# Designing a nanobody against a NUDIX hydrolase

The target is a NUDIX hydrolase from a Leptospiraceae bacterium: MAPGFFQITLKVFLVNADRDLLVLRDAKQQCGDLPGGRLDPGEIYQPFTRSIERELREELGTRWKYRLIDTQQPCFVFPHFIQESDSEALGLAFRAEYLSGDLTLSDEHDRMEWVSLSDYDPRGYFPAYLVDAVLEFQKSYASGLRNGYEAD

The starting binder is a nanobody: QVQLVESGGGLVQTGDSLRLSCAASGRTFNINYMGWFRQAPGKERELVAAISWFNGYTYYADFAKGRFTISRDNAKNMLYLRMSSLKPEDTAVYYCAATDSFNIKSLSRGKSYWGQGTQVTVSS

The site combines target strand residues V23, L24, R25, R111, E113 and V115 with loop residues D119, Y120, D121, R123, G124 and Y125. The binder's CDR1 and CDR2 loops lie mainly against the stretch from D121 to Y125, while CDR3 reaches the strands, D119 and Y120. Numbering runs sequentially along each chain and follows no antibody scheme.

All structures and effects here are computed, and none has been confirmed by experiment. Each step makes substitutions in the binder and is compared with the working design, the best so far.

## Step 1: Position 54

What happens when F changes to T at position 54, in CDR2?

Prediction: The substitution is computed to be favorable. F54 rests against target Q30, C31 and Y125, and the smaller T54 gives up Q30 while keeping the others. A large ring seems unnecessary here, though the contacts do not explain the gain. T54 enters the working design.

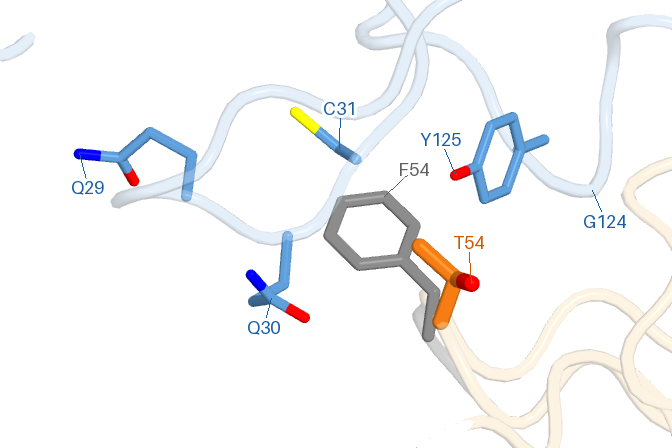
F to T at position 54 near target Q30, C31 and Y125, with the old side chain gray, the new one orange and target residues blue. Each close-up shows one of several predicted models, with close polar atoms joined by dashes; the text goes by what most predictions agree on, which may be fewer bonds.

## Step 2: Positions 33 and 105

How does the binder fare with Y to F at position 33, in CDR1, and K to W at position 105, in CDR3?

Prediction: The pair is predicted to boost binding. F33 lies on target G124 just as Y33 did. Where K105 only grazed target D119, W105 packs against it and hydrogen-bonds to its backbone, although binder T54 loses touch with C31. The closer fit at D119 may help, but neither substitution can be credited alone. Both are carried forward.

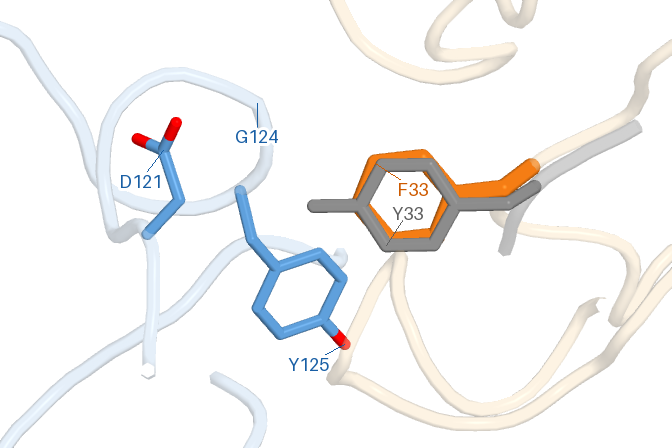
Y to F at position 33, with target D121, G124 and Y125.

## Step 3: Positions 57 and 102

What follows from Y to E at position 57, in CDR2, and F to L at position 102, in CDR3?

Prediction: The combination is computed to be strongly unfavorable. In the working design, Y57 packs against and hydrogen-bonds to target R123. F102 sits among target V23, L24, R25, R111, M112, E113 and Y125, with backbone hydrogen bonds to E113 and Y120. The variant cannot be placed reliably, so there are no new contacts to apportion the blame. An acid might seem a natural partner for R123, but it does not rescue this pair.

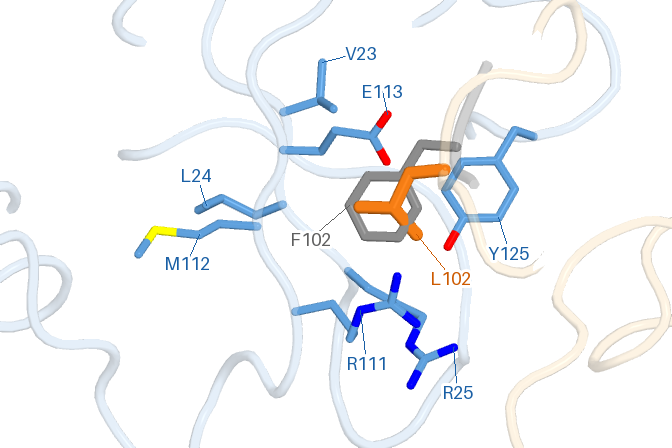
F to L at position 102, with target V23, R25, R111, E113 and Y125.

## Step 4: Position 102

What does F to Y at position 102 do on its own?

Prediction: It is predicted to diminish binding sharply. Again no dependable binding pose emerges. Tyrosine adds only a hydroxyl, so one inference is that the pocket around target V23 and Y125 has no room or partner for a polar tip. F102 stays.

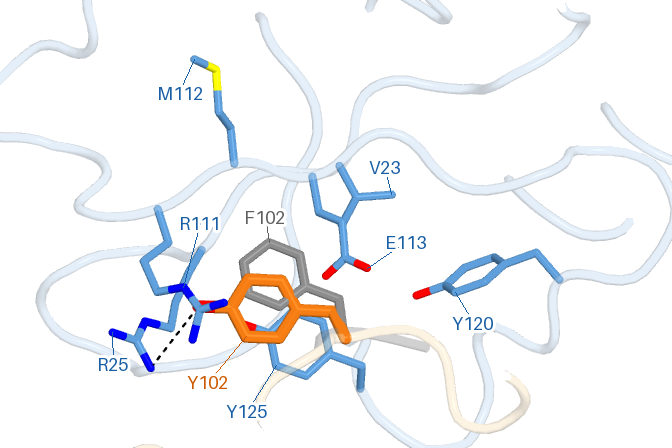
F to Y at position 102, with target V23, R25, R111, E113, Y120 and Y125.

## Step 5: Position 57

What is the effect of Y to R at position 57?

Prediction: This is computed to be highly unfavorable. R57 still lies against target R123, but the hydrogen bond is gone and positive charge now meets positive charge. Repulsion probably outweighs a new hydrogen bond from binder Y59 to target D121. The working design keeps Y57.

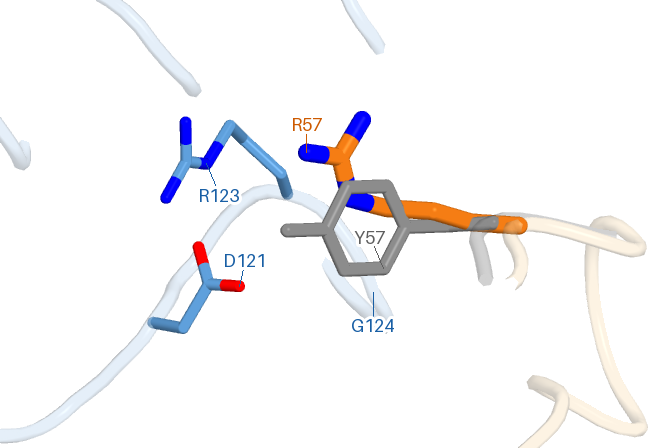
Y to R at position 57, with target D121, R123 and G124.

## Step 6: Position 32

How does N to Y at position 32, in CDR1, turn out?

Prediction: The substitution is predicted to diminish binding. N32 touches target Y125. Y32 keeps that contact and also reaches target R25, packing against it and forming a hydrogen bond. Meanwhile, binder F102 loses its contact with L24 and its backbone hydrogen bond to Y120. The added ring may unsettle CDR3, a reminder that local gains can carry costs elsewhere. N32 stays.

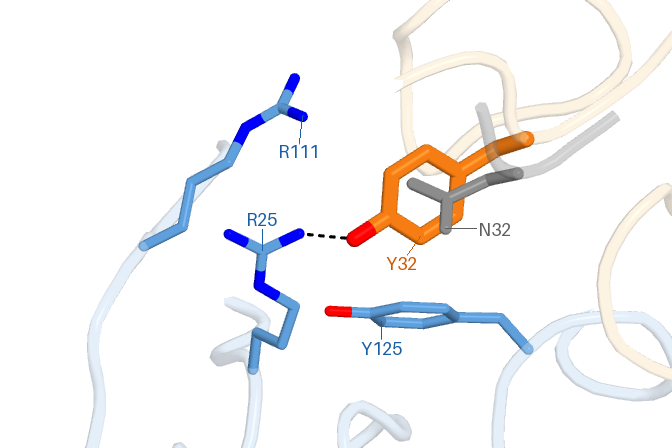
N to Y at position 32, with target R25, R111 and Y125.

## Step 7: Positions 103 and 105

What comes of N to G at position 103 together with W to K at position 105?

Prediction: Together they are computed to be unfavorable. N103 packs against target Y120, which G103 scarcely reaches. K105 preserves the packing and backbone hydrogen bond at target D119, but binder S101 loses its hydrogen bond to E113. Glycine may loosen CDR3, though the lysine could also contribute. Neither is kept.

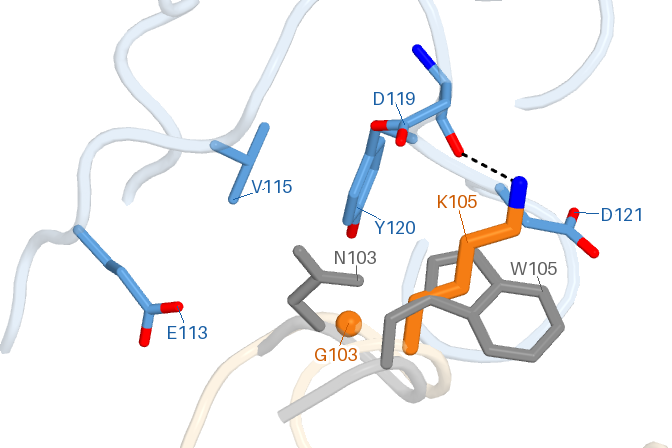
N to G at position 103 and W to K at position 105, with target E113, D119 and Y120.

## Step 8: Position 101

What happens with S to G at position 101, in CDR3?

Prediction: Binding is predicted to diminish. The S101 hydroxyl hydrogen-bonds to target E113, whereas G101 merely brushes R111 and E113. This single substitution suggests that the small polar side chain is useful, through its bond or by steadying the loop. S101 stays.

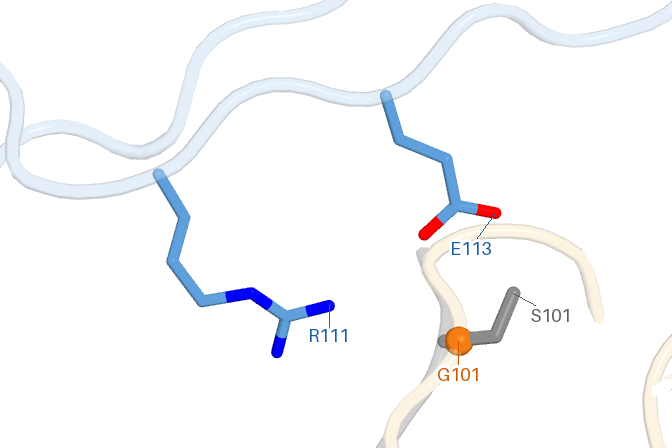
S to G at position 101, with target R111 and E113.

## Step 9: Position 57

How does Y to H at position 57 compare?

Prediction: The substitution is computed to be roughly neutral. H57 loses the hydrogen bond to target R123 but still packs against it. With step 5, this suggests that a largely uncharged ring beside the arginine matters more than the bond. With no clear gain, Y57 remains.

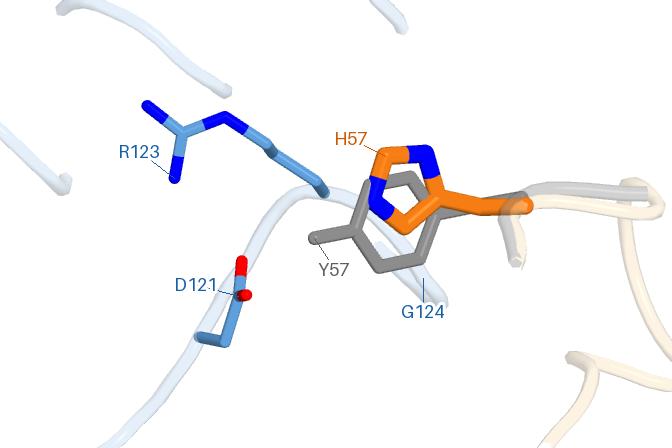
Y to H at position 57, with target D121, R123 and G124.

## Step 10: Positions 33 and 105

What results from F to Y at position 33 and W to D at position 105?

Prediction: The pair is computed to be unfavorable. Y33 still covers target G124, and binder T54 regains C31. D105, however, loses the tryptophan's packing and backbone hydrogen bond, and puts a negative charge beside target D119. Repulsion is a plausible cause, although the restored hydroxyl at position 33 may share the blame. The working design is unchanged.

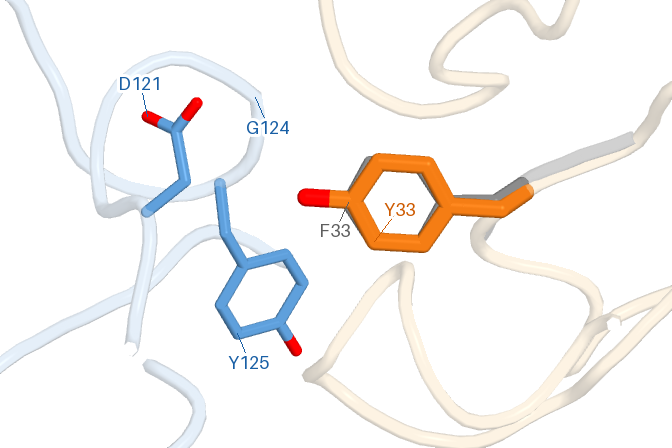
F to Y at position 33, with target D121, G124 and Y125.

## Step 11: Position 33

What about F to V at position 33?

Prediction: This is predicted to diminish binding greatly. V33 makes no lasting contact with the target, and binder F102 loses its backbone hydrogen bond to Y120. Target G124 has no side chain, so its exposed backbone suits a flat ring such as F or Y. Valine is also hydrophobic, but appears too short to reach. F33 stays.

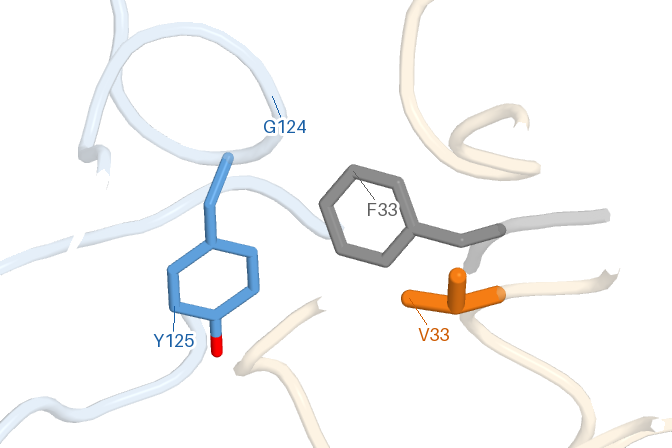
F to V at position 33, with target G124 and Y125.

## Step 12: Positions 101 and 106

How do S to R at position 101 and S to F at position 106, both in CDR3, affect the design?

Prediction: The effect is computed to be very unfavorable. R101 replaces the serine's hydrogen bond with packing and a salt bridge to target E113, but it also approaches the positive R111. F106, like S106, hardly touches E113, and binder F102 loses its backbone hydrogen bond to Y120. Repulsion or added bulk in the loop could outweigh the salt bridge. Both serines stay.

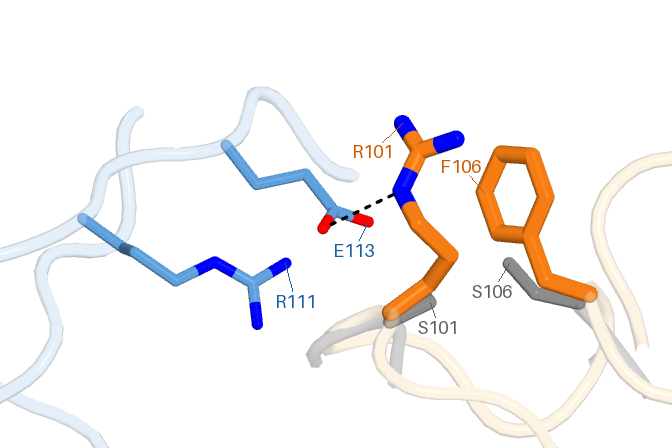
S to R at position 101 and S to F at position 106, with target R111 and E113.

## Step 13: Positions 30 and 57

What happens when N to E at position 30, in CDR1, accompanies Y to R at position 57?

Prediction: A large drop in binding is predicted. N30 only skims target R25, and E30 finds no stable partner. R57 now forms a salt bridge with target D121, to which binder Y59 also hydrogen-bonds, but it remains beside R123, and binder N55 slips off G124. Since R57 alone gives a large predicted loss, it is the likelier cause. Neither substitution is kept.

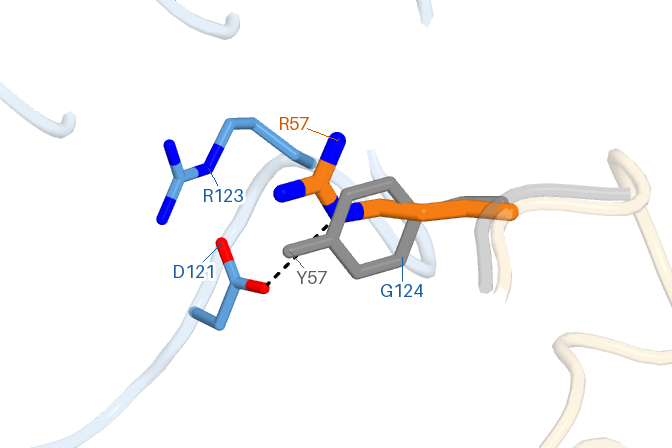
Y to R at position 57, with target D121, R123 and G124.

## Step 14: Positions 52 and 103

What is the outcome of S to Q at position 52, in CDR2, with N to L at position 103?

Prediction: These are computed to be strongly unfavorable. In the working design, S52 sits against target G124 and hydrogen-bonds to its backbone, while N103 rests on Y120. The variant yields no trustworthy pose. Glutamine may be too long for the close approach to G124, but the leucine could equally be responsible. Both are dropped.

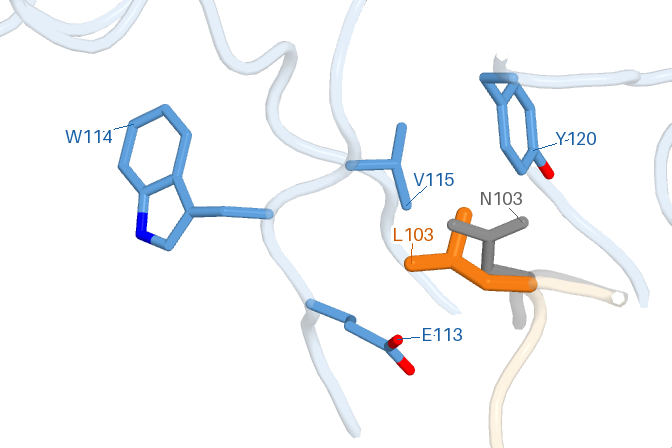
N to L at position 103, laid onto the earlier design's pose, with target E113, W114, V115 and Y120.

## Step 15: Positions 32 and 102

How does N to Y at position 32 perform alongside F to L at position 102?

Prediction: The combination is predicted to diminish binding. Y32 again adds packing and a hydrogen bond at target R25. L102 holds V23, R111, E113 and Y125, along with the backbone hydrogen bond to E113, but lacks the phenylalanine's contacts with L24, R25 and M112 and the bond to Y120. Binder N103 gains target V115. Leucine can evidently occupy this pocket in the model, which casts suspicion on E57 in step 3. The working design stands.

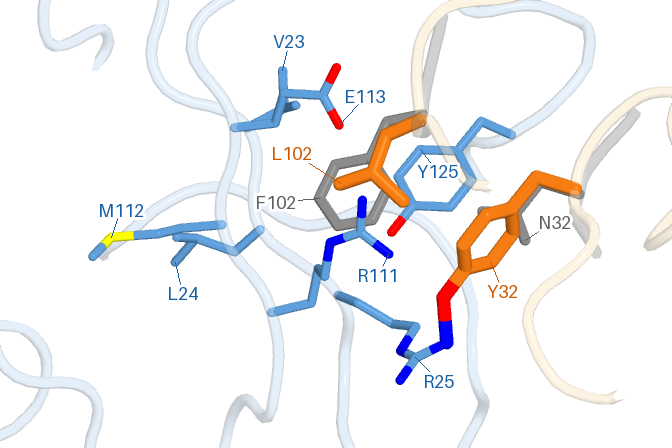
F to L at position 102 and N to Y at position 32, with target V23, R25, R111, E113 and Y125.

## Step 16: Positions 32 and 102

And what of N to I at position 32 with F to L at position 102?

Prediction: This pair is predicted to boost binding. I32, like N32, packs against target Y125, now with a hydrophobic side chain. L102 gives up L24 and M112 but retains R25 and the backbone hydrogen bonds to E113 and Y120. Binder N55 adds a hydrogen bond to the G124 backbone, and N103 reaches V115.

Only position 32 differs from step 15, so isoleucine is favored over tyrosine alongside L102, perhaps because it leaves R25 free for CDR3. Whether leucine itself improves on phenylalanine remains untested. Both substitutions are carried forward.

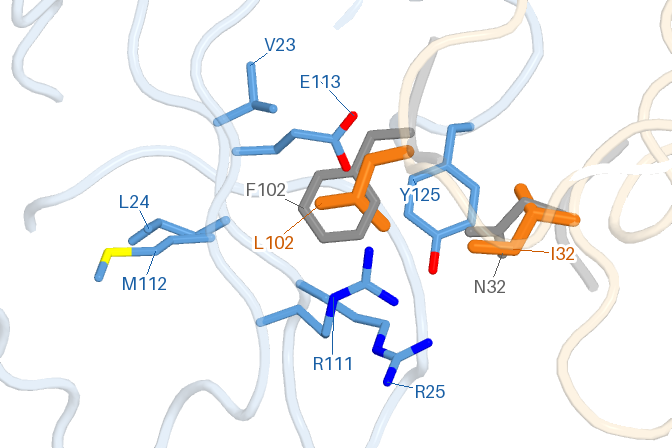
F to L at position 102 and N to I at position 32, with target V23, R25, R111, E113 and Y125.

## The final design

The best design overall comes from step 16: QVQLVESGGGLVQTGDSLRLSCAASGRTFNIIFMGWFRQAPGKERELVAAISWTNGYTYYADFAKGRFTISRDNAKNMLYLRMSSLKPEDTAVYYCAATDSLNIWSLSRGKSYWGQGTQVTVSS

It carries I32, F33, T54, L102 and W105. Its modelled interface is confident, and it is predicted to bind far better than the starting nanobody.

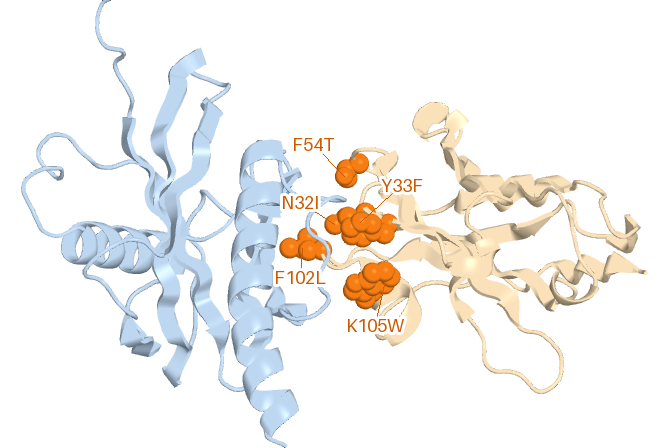
The final complex, with the target pale blue, the binder pale orange and side chains that differ from the start as orange spheres.

## What this target wants from a binder

On the strands, the predictions favor a hydrophobic side chain at binder position 102, L or F, set among target V23, R25, R111, E113 and Y125 and secured by backbone hydrogen bonds. Beside it, they favor a small hydrogen-bonding residue at 101 for E113. The best design also keeps N103 against V115 and Y120, W105 against D119, and a salt bridge from R109 to D119.

Along the target loop, the predictions favor an aromatic ring at binder position 33 over G124, and Y or H at 57 against R123. A compact hydrophobic residue at 32, paired with L102, and a small T at 54 suit Y125, while S52 and N55 hydrogen-bond to the loop's backbone.

They disfavor tyrosine at 32 or 102, valine at 33, glycine at 101 and arginine at 57. Paired substitutions also caution against an acid at 57 or 105, arginine at 101, and changes to S52 or N103. On this surface of mixed charges, a new salt bridge is not predicted to be enough when the same side chain also lands beside a like charge.